Side-chain changes in an antibody Fv against a bacterial RNA methyltransferase

The target was a bacterial RNA methyltransferase: MAYNEFLTDRVSQFFLEKNVSFKIEKMMGGLCFMVDGKMCVGIVRDEIMARIDPDIYTASLLKPGCKEMNFTGRPIKGFVFLTDEATDLDVHLHYWLQLALDFNPKAKASKKRKKR

The starting Fv, with VH and VL each numbered sequentially: VH: QVQLVESGGGVVRPGRSLRLSCAASGFTFSKHNMNWVRQAPGKGLEWVAYITNDGSKKSYRDSVKGRFTISRDDSKNTLYLQMNSLRTEDTAVYYCARQWEESFDGTRPLLWLEVWGLGTTVTVSS VL: DIVMTQSPLSLSVTPGEPASISCRSSQSLDLYDLGTFLDWYLQKPGHSPQLLIYLASNRASGVPDRFSGSGSGTEYTLKISRVEAEDVGVYYCMQTLKIPRTFGQGTKLEIK

The two are predicted to dock like this:
């Protein structure tokens, strides 16, 4: 597993405090927090990937510690990586997690996932 | 009908340059990300380079970085590959390939190569 | 780089019989709930490659339903339910999850 367990606990605690039902799945060499069957937040090594509203994507990239997700060769609008600059303080981490939670009901899956 | 036609191949010595062109017709070129893929004689397919529809991102396989430049001119519906410092291992048929159109809101990667050109042959030998 | 490994590298099939080609990746090609980034191409003798299957299991437009793709994670299969003479050529899997995009070595399909 290539993910920071401390970040995993911080994200889990936030979702629990918000009364969010989630499942943790192994994906992309890290962990993914699935909410309502859709990716909400991922953890890969020491970074968090967040799925946020595409309408605020460009503005969000200007914020400290927020980067494009570009490993496919093209940024995927609405998907950002968050460095420790964005996540070290709880006030900053919670800001990003709340953006991901706010978007999640509007997110669309492009692939059906089997129920367990 | 959708068509991609490559040109600009030829026989050159190592160290020389060639510029490949790929003329697109029958679709809205500016909506599509484009790729170059090559195939050495008797060998398999090898991805070379990628450019986004708006030209803002370019990616290359490591063995061509710094030598090859992908570009596009949407006013001419043409994709280019500038190949400098050519080596014998660059000998191949070069295909341009159209990637599928981006999703409406840009939130899904539609990365498969649906339309391929006819290919143009580059031979690098002394 | 994600390494793509095909097997078999060569396949000889009697017309009307099924064929199966495997493709393995050195890492998972699943991108969360956005899809599985594995495509299949056929290159007929003397021709450019053509798309058969995208996102592991979707047939491209105009591809006969005797072709099917399946798999997830690191293991994928292309099946042809009844091989026809026009199916001769080299089959390639390709991943598009990460740059550089990479192909398998190819599987040559021939008719007995």
């Amino acid at each position: 597993m290539a993910y920071n367990e401390f970040l995993t606990d911080r994200v889990s605690q936030f979702f629990l405090e918000k009364n969010v039902s989630f499942k943790i799945e192994k994906m992309m060499g890290g962990l993914c927090f699935m909410v309502d069957g859709k990716m909400c937040v991922g953890i890969v090594r020491d970074e968090i990937m967040a799925r946020i509203d595409p309408d605020i994507y460009t503005a969000s990239l200007l914020k400290p510690g927020c980067k494009e997700m570009n490993f496919t060769g093209r940024p995927i609008k609405g998907f950002v990586f968050l460095t420790d600059e964005a996540t070290d303080l709880d006030v900053h981490l919670h800001y990003w997690l709340q953006l991901a939670l706010d978007f999640n009901p509007k997110a669309k899956a492009s692939k059906k996932r089997k129920k367990r | 009908q959708v068509q991609l036609v490559e040109s600009g191949g030829g026989v050159v010595r190592p160290g020389r340059s060639l510029r490949l062109s790929c003329a697109a017709s029958g679709f809205t070129f500016s909506k599509h990300n484009m790729n170059w893929v090559r195939q050495a004689p008797g060998k398999g397919l090898e991805w070379v380079a990628y450019i986004t529809n708006d030209g803002s991102k370019k990616s290359y396989r490591d063995s061509v970085k710094g030598r090859f430049t992908i570009s596009r001119d949407d006013s001419k519906n043409t994709l280019y590959l500038q190949m400098n410092s050519l080596r014998t291992e660059d000998t191949a048929v070069y295909y341009c390939a159209r990637q599928w159109e981006e999703s409406f809101d840009g939130t899904r990667p539609l990365l498969w190569l649906e339309v391929w050109g006819l290919g143009t042959t580059v031979t690098v030998s002394s | 780089d994600i390494v793509m490994t095909q097997s078999p590298l060569s396949l000889s099939v009697t017309p009307g019989e099924p064929a199966s080609i495997s493709c393995r990746s050195s890492q998972s090609l699943d991108l969360y709930d956005l899809g599985t980034f594995l495509d299949w191409y056929l290159q007929k003798p003397g021709h450019s490659p053509q798309l058969l299957i995208y996102l592991a299991s979707n047939r491209a437009s105009g591809v006969p339903d005797r072709f099917s793709g399946s798999g997830s994670g690191t293991e994928y299969t292309l099946k042809i339910s009844r091989v026809e003479a026009e199916d001769v050529g080299v089959y390639y899997c390709m991943q598009t999850l990460k740059i550089p995009r990479t192909f398998g070595q190819g599987t040559k399909l021939e008719i007995k």

All structures and binding outcomes described here were predicted by a model, and none was measured.

1. The first mutant carried VH K57Y in CDR-H2, where the lysine formed a salt bridge with target E68 and lay against target P75. This variant was predicted to bind better than the starting design and became the parent, the design on which further changes were made. The tyrosine kept the proline contact without the salt bridge, while VL L97 lost contact with target M28. Aromatic rings often stack well on proline, which may have outweighed these losses.

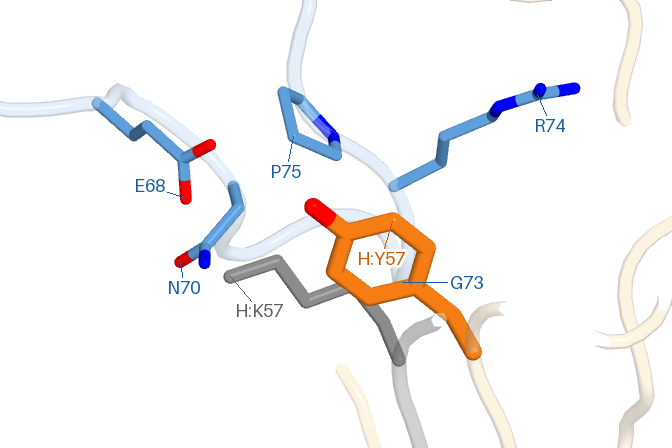
VH K57Y, with the old side chain in gray, the new one in orange, and target residues including E68 and P75 in blue. The close-ups each come from a single predicted structure, whose polar contacts are dashed; the discussion ignores those that don't recur across predictions.

2. VL D30I replaced a CDR-L1 aspartate that only grazed target M28 and K111. Taken alone, the change left predicted binding about as tight as the parent's, and it was not kept. The isoleucine merely brushed target M28, probably too lightly to benefit from being hydrophobic. A new contact between VL N58 and target K112 brought no evident advantage.

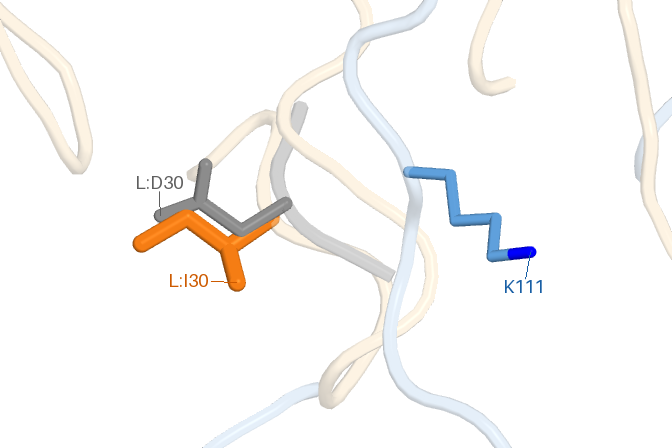
VL D30I, shown with target K111.

3. VL T36E put an acid in place of a CDR-L1 threonine that just reached target K111. Following this change, the binder was expected to hold the target about as tightly as the parent, which was retained. The glutamate formed a salt bridge with target R113, but VH D54 lost its bridge to target R74 and VL L34 left target I76. The gain and losses may have cancelled.

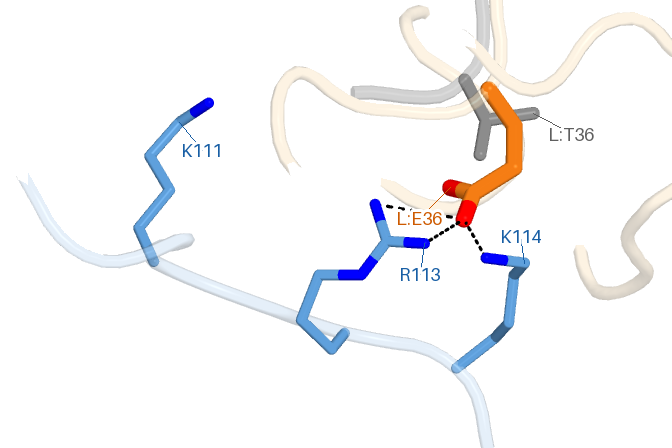
VL T36E beside target K111, R113 and K114.

4. VH T107W enlarged a CDR-H3 residue that rested against target P54 and K77. Relative to the parent, it greatly weakened the predicted association and was dropped. The mutant could not be placed reliably on the target, so its contacts were unknown. An indole may simply have been too large for the space the threonine occupied.

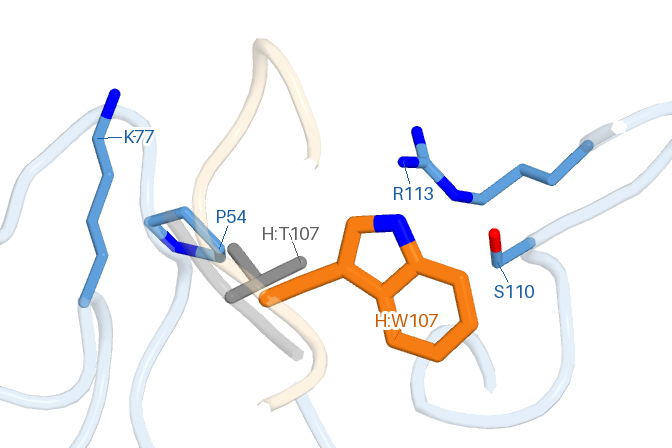
VH T107W, with target P54, K77, S110 and R113.

5. VL Y32F removed the hydroxyl from a CDR-L1 tyrosine lying among target M27, M28, C32, M39 and M49. When assessed, the mutant far outperformed the parent in predicted binding and took its place. The phenylalanine gave up target M27, kept the other neighbours and reached target M69 and F79. Elsewhere, VH R108 met target S110 and VL L34 left target I76. This methionine-rich pocket probably preferred a ring without a hydroxyl, a group that is costly to bury unless it finds a hydrogen-bond partner.

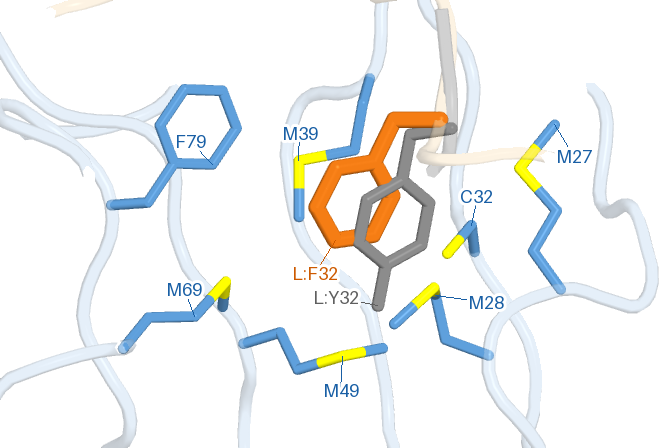
VL Y32F among target M27, M28, C32, M39, M49, M69 and F79.

6. VL F32V exchanged that ring, with its contacts across the pocket, for a small branched side chain. The variant was predicted to bind far worse, so the phenylalanine stayed. Valine reached only target C32 and M39, while VL L34 regained target I76 and VH R108 lost target S110. Being hydrophobic was apparently not enough without the size to fill the pocket.

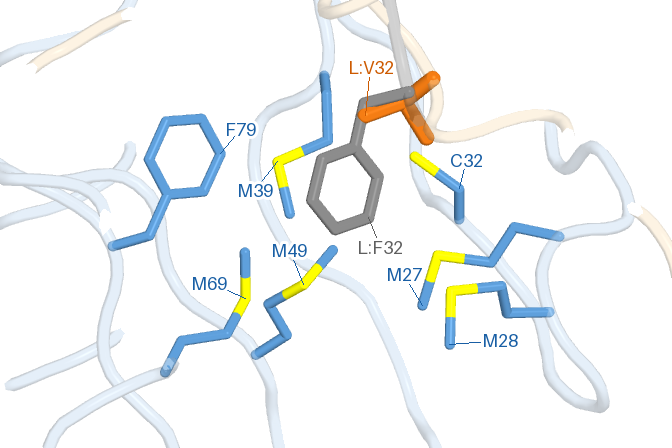
VL F32V, with target residues including M28, C32, M39 and M49.

7. VL L31W altered the neighbouring leucine, which sat against target M28 and F71. On its own, this change made predicted binding much weaker than the parent's, and it was set aside. No dependable model of the complex emerged, so crowding by the larger tryptophan was only a possible explanation.

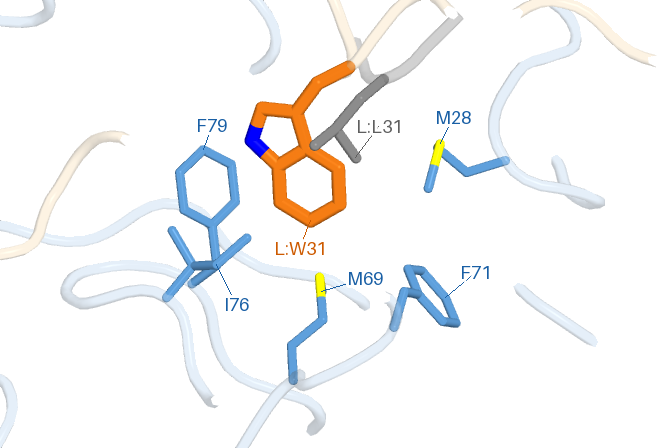
VL L31W near target M28, M69, F71, I76 and F79.

8. VH R108Y replaced a CDR-H3 arginine that leaned on target S110. After this change, the binder was expected to bind less tightly, and the parent was retained. The tyrosine made only glancing contact with target R113. A rigid ring may have fitted this site less well than a long, flexible side chain, although the contacts offered little explanation.

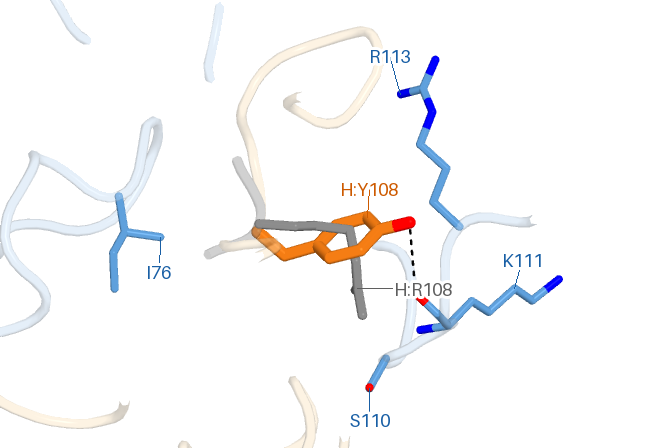
VH R108Y, with target I76, S110, K111 and R113.

9. VH N33D introduced a negative charge in CDR-H1, where the asparagine lay just within reach of target R74. Compared with the parent, the mutant showed a stronger modelled association, and it became the new parent. The aspartate formed a salt bridge with that arginine, and VL L34 gained a backbone hydrogen bond to target S110. Packing was lost between VH Y57 and target R74 and between VH R108 and target S110, so neither contact seemed essential. The likely benefit was a complementary charge added with almost no change in size.

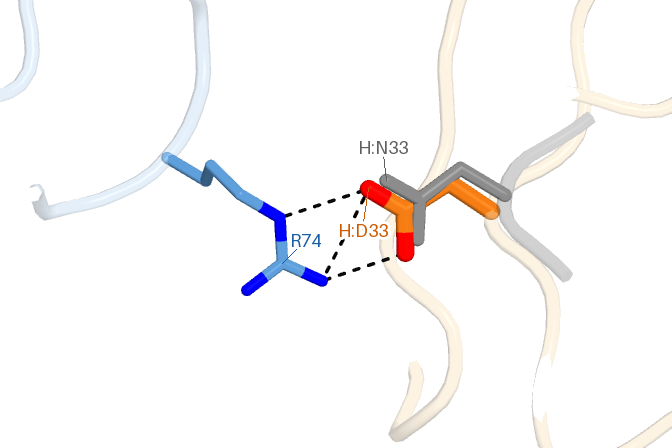
VH N33D beside target R74.

10. VL D30L changed the CDR-L1 aspartate that skimmed target M28. On assessment, the mutant was predicted to perform like the parent and was not carried forward. The leucine only brushed target M27 and M28. As with isoleucine, the position seemed too peripheral for a hydrophobic side chain to bury much surface.

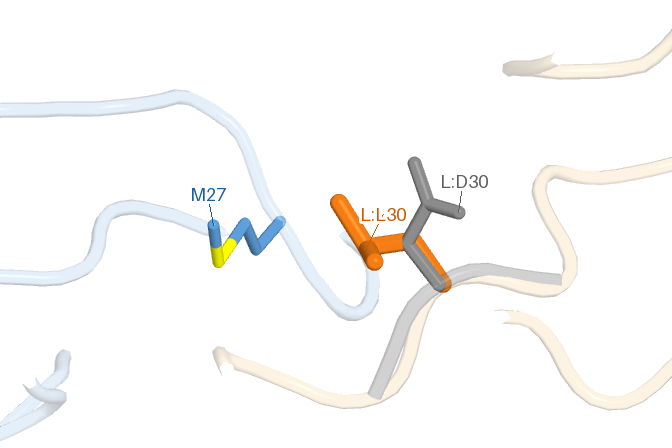
VL D30L, shown with target M27.

11. VH F104E replaced a CDR-H3 phenylalanine that had no consistent contact with the target. The variant was computed to bind about as well, leaving the parent unchanged. The glutamate found no lasting partner either, which probably explained why so drastic a switch in chemistry mattered so little.

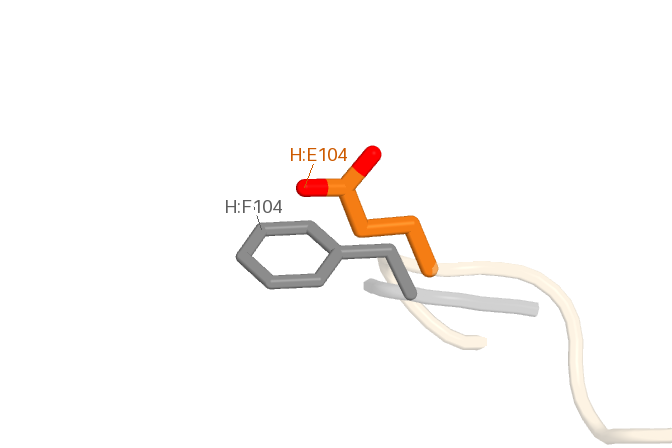
VH F104E, with no target residue close enough to be drawn.

12. VL L31Y put a tyrosine in place of the leucine adjoining target M28 and F71. By itself, the change was predicted to loosen binding greatly, and the leucine was kept. The tyrosine touched target M28, T72, I76 and F79 but no longer F71. New contacts also joined VH Y57 to target E68, VL F32 to target M27 and VL F37 to target T72, while VH T107 lost target K77. Together with the tryptophan result, this suggested that a large ring here disturbed the surrounding fit, and that additional contacts need not mean a better interface.

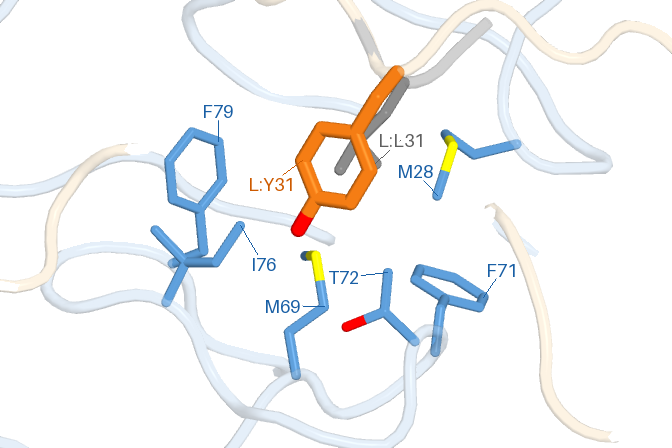
VL L31Y among target M28, F71, T72, I76 and F79.

13. VH D33F swapped the aspartate paired with target R74 for an uncharged ring. Following this change, the binder was expected to bind far less tightly, so the parent stood. The phenylalanine lay against the arginine, but the salt bridge was gone, as were the hydrogen bonds from VH N53 to target R74 and from VL R101 to the backbone of target T72. VH Y50 gained a hydrogen bond to the backbone of target G73, and VH Y57 and G106 made new contacts with target R74. These apparently could not replace the charge pair and the polar network around it.

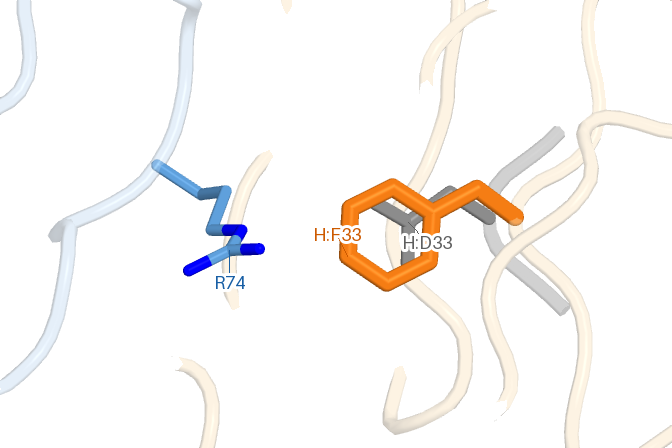
VH D33F, shown with target R74.

14. VL F32E placed a charge where the phenylalanine contacted target M28, C32, M39, M49, M69 and F79. Relative to the parent, it sharply weakened the computed association and was discarded. The glutamate touched target M27 and C32 and came close to the negatively charged target E25. VH T107 also lost target K77, and VL L34 lost its hydrogen bond to target S110. Reduced hydrophobic packing and repulsion between the acids probably both contributed.

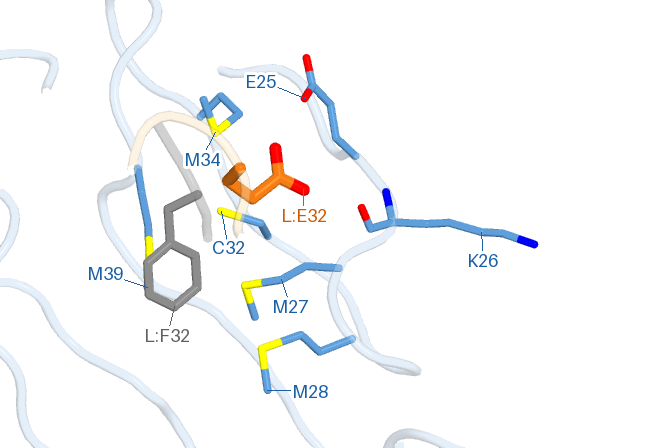
VL F32E, with target residues including E25, M27, M28 and C32.

15. VH D105N neutralised a CDR-H3 aspartate in faint contact with target K77. When evaluated, the mutant roughly matched the parent in predicted binding and was not adopted. The asparagine touched the lysine just as lightly, suggesting that the charge had contributed little without a proper salt bridge.

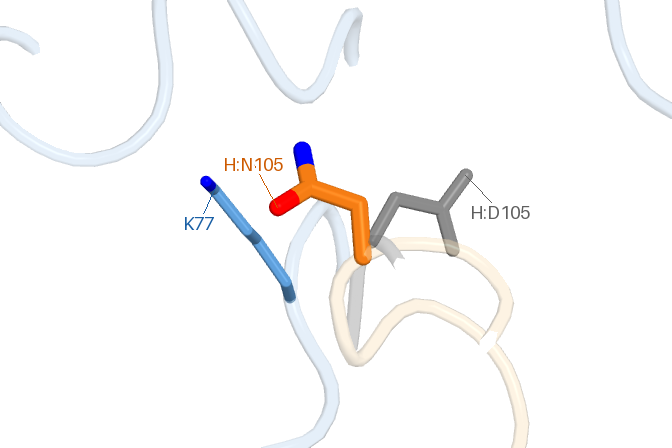
VH D105N beside target K77.

16. VL D33V replaced a CDR-L1 aspartate that formed a salt bridge with target R51, lay against target K38 and hydrogen-bonded to the backbone of target M39. Its own backbone also bonded to that of target S110. The variant was predicted to bind far worse and was rejected. Its position on the target was too uncertain for contacts to be read. Valine offers neither charge nor side-chain hydrogen bonds, so the loss of a polar anchor was the likely cause.

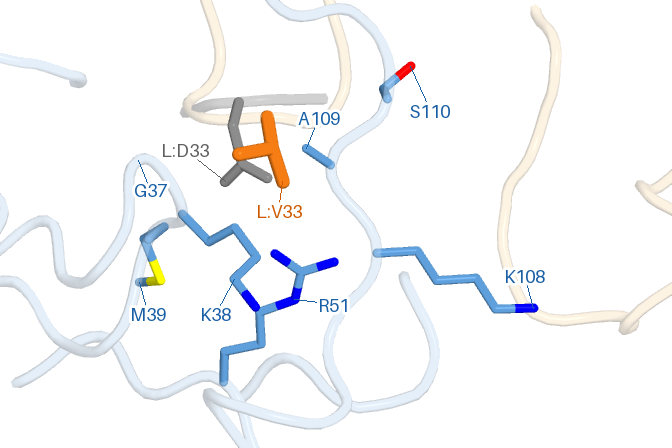
VL D33V laid onto the parent's pose, with target residues including K38, M39, R51 and S110.

17. VL K98R exchanged one basic residue for another in CDR-L3, where the lysine rested on target F71. Taken alone, it was expected to give about the same affinity as the parent, and it was not kept. The arginine held the same contact, though VL L34 lost its hydrogen bond to target S110. Either long side chain probably served equally for this packing.

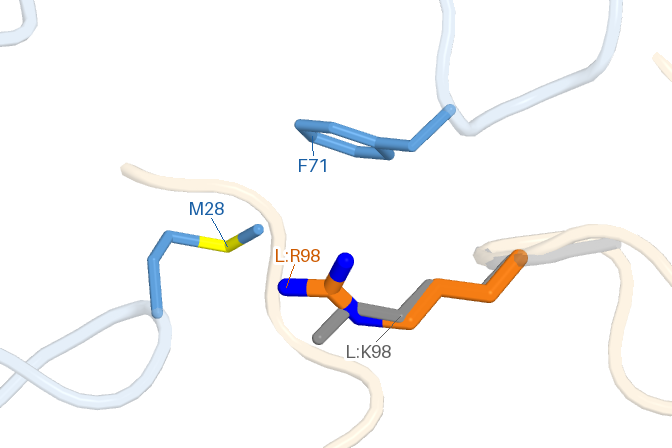
VL K98R near target M28 and F71.

The best design overall was VH N33D + VH K57Y + VL Y32F, which had a confidently modelled interface and was predicted to bind far better than the starting Fv: VH: QVQLVESGGGVVRPGRSLRLSCAASGFTFSKHDMNWVRQAPGKGLEWVAYITNDGSYKSYRDSVKGRFTISRDDSKNTLYLQMNSLRTEDTAVYYCARQWEESFDGTRPLLWLEVWGLGTTVTVSS VL: DIVMTQSPLSLSVTPGEPASISCRSSQSLDLFDLGTFLDWYLQKPGHSPQLLIYLASNRASGVPDRFSGSGSGTEYTLKISRVEAEDVGVYYCMQTLKIPRTFGQGTKLEIK

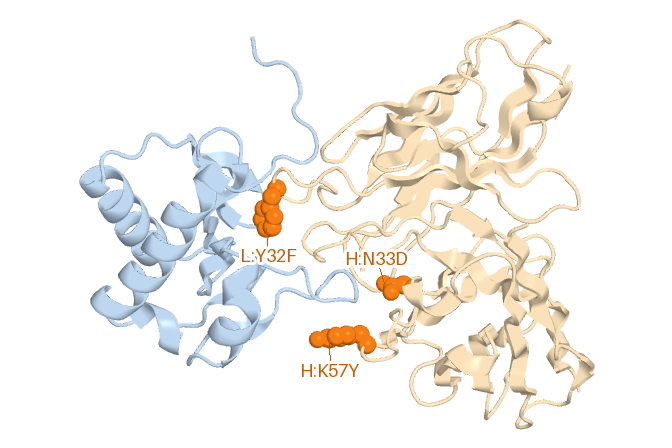
The final complex, with the target in pale blue, the binder in pale orange and the side chains that differ from the start as orange spheres.

The predictions favored a binder anchored by three adjacent CDR-L1 residues. VL 32 did best with phenylalanine in the target's methionine-rich pocket, where tyrosine, valine and glutamate were all much poorer. VL 31 favored leucine against target M28 and F71 over either large aromatic residue tried. VL 33 favored aspartate, which engaged target R51 and the backbone of target M39, over nonpolar valine.

In VH, the predictions favored polar partners around target R74, with aspartate at VH 33 joining VH E102, Y50 and N53. They also favored tyrosine at VH 57, which lay on target P75 and, in the final model, hydrogen-bonded to target E68. In CDR-H3, threonine at VH 107 and arginine at VH 108 were preferred to the aromatic replacements tried. Changes at VL 30, 36 and 98 and at VH 104 and 105 made little difference. The main things to avoid, by these predictions, were a small or polar residue in the hydrophobic pocket, extra bulk at VL 31 or VH 107, and removal of the aspartates paired with target R51 and R74.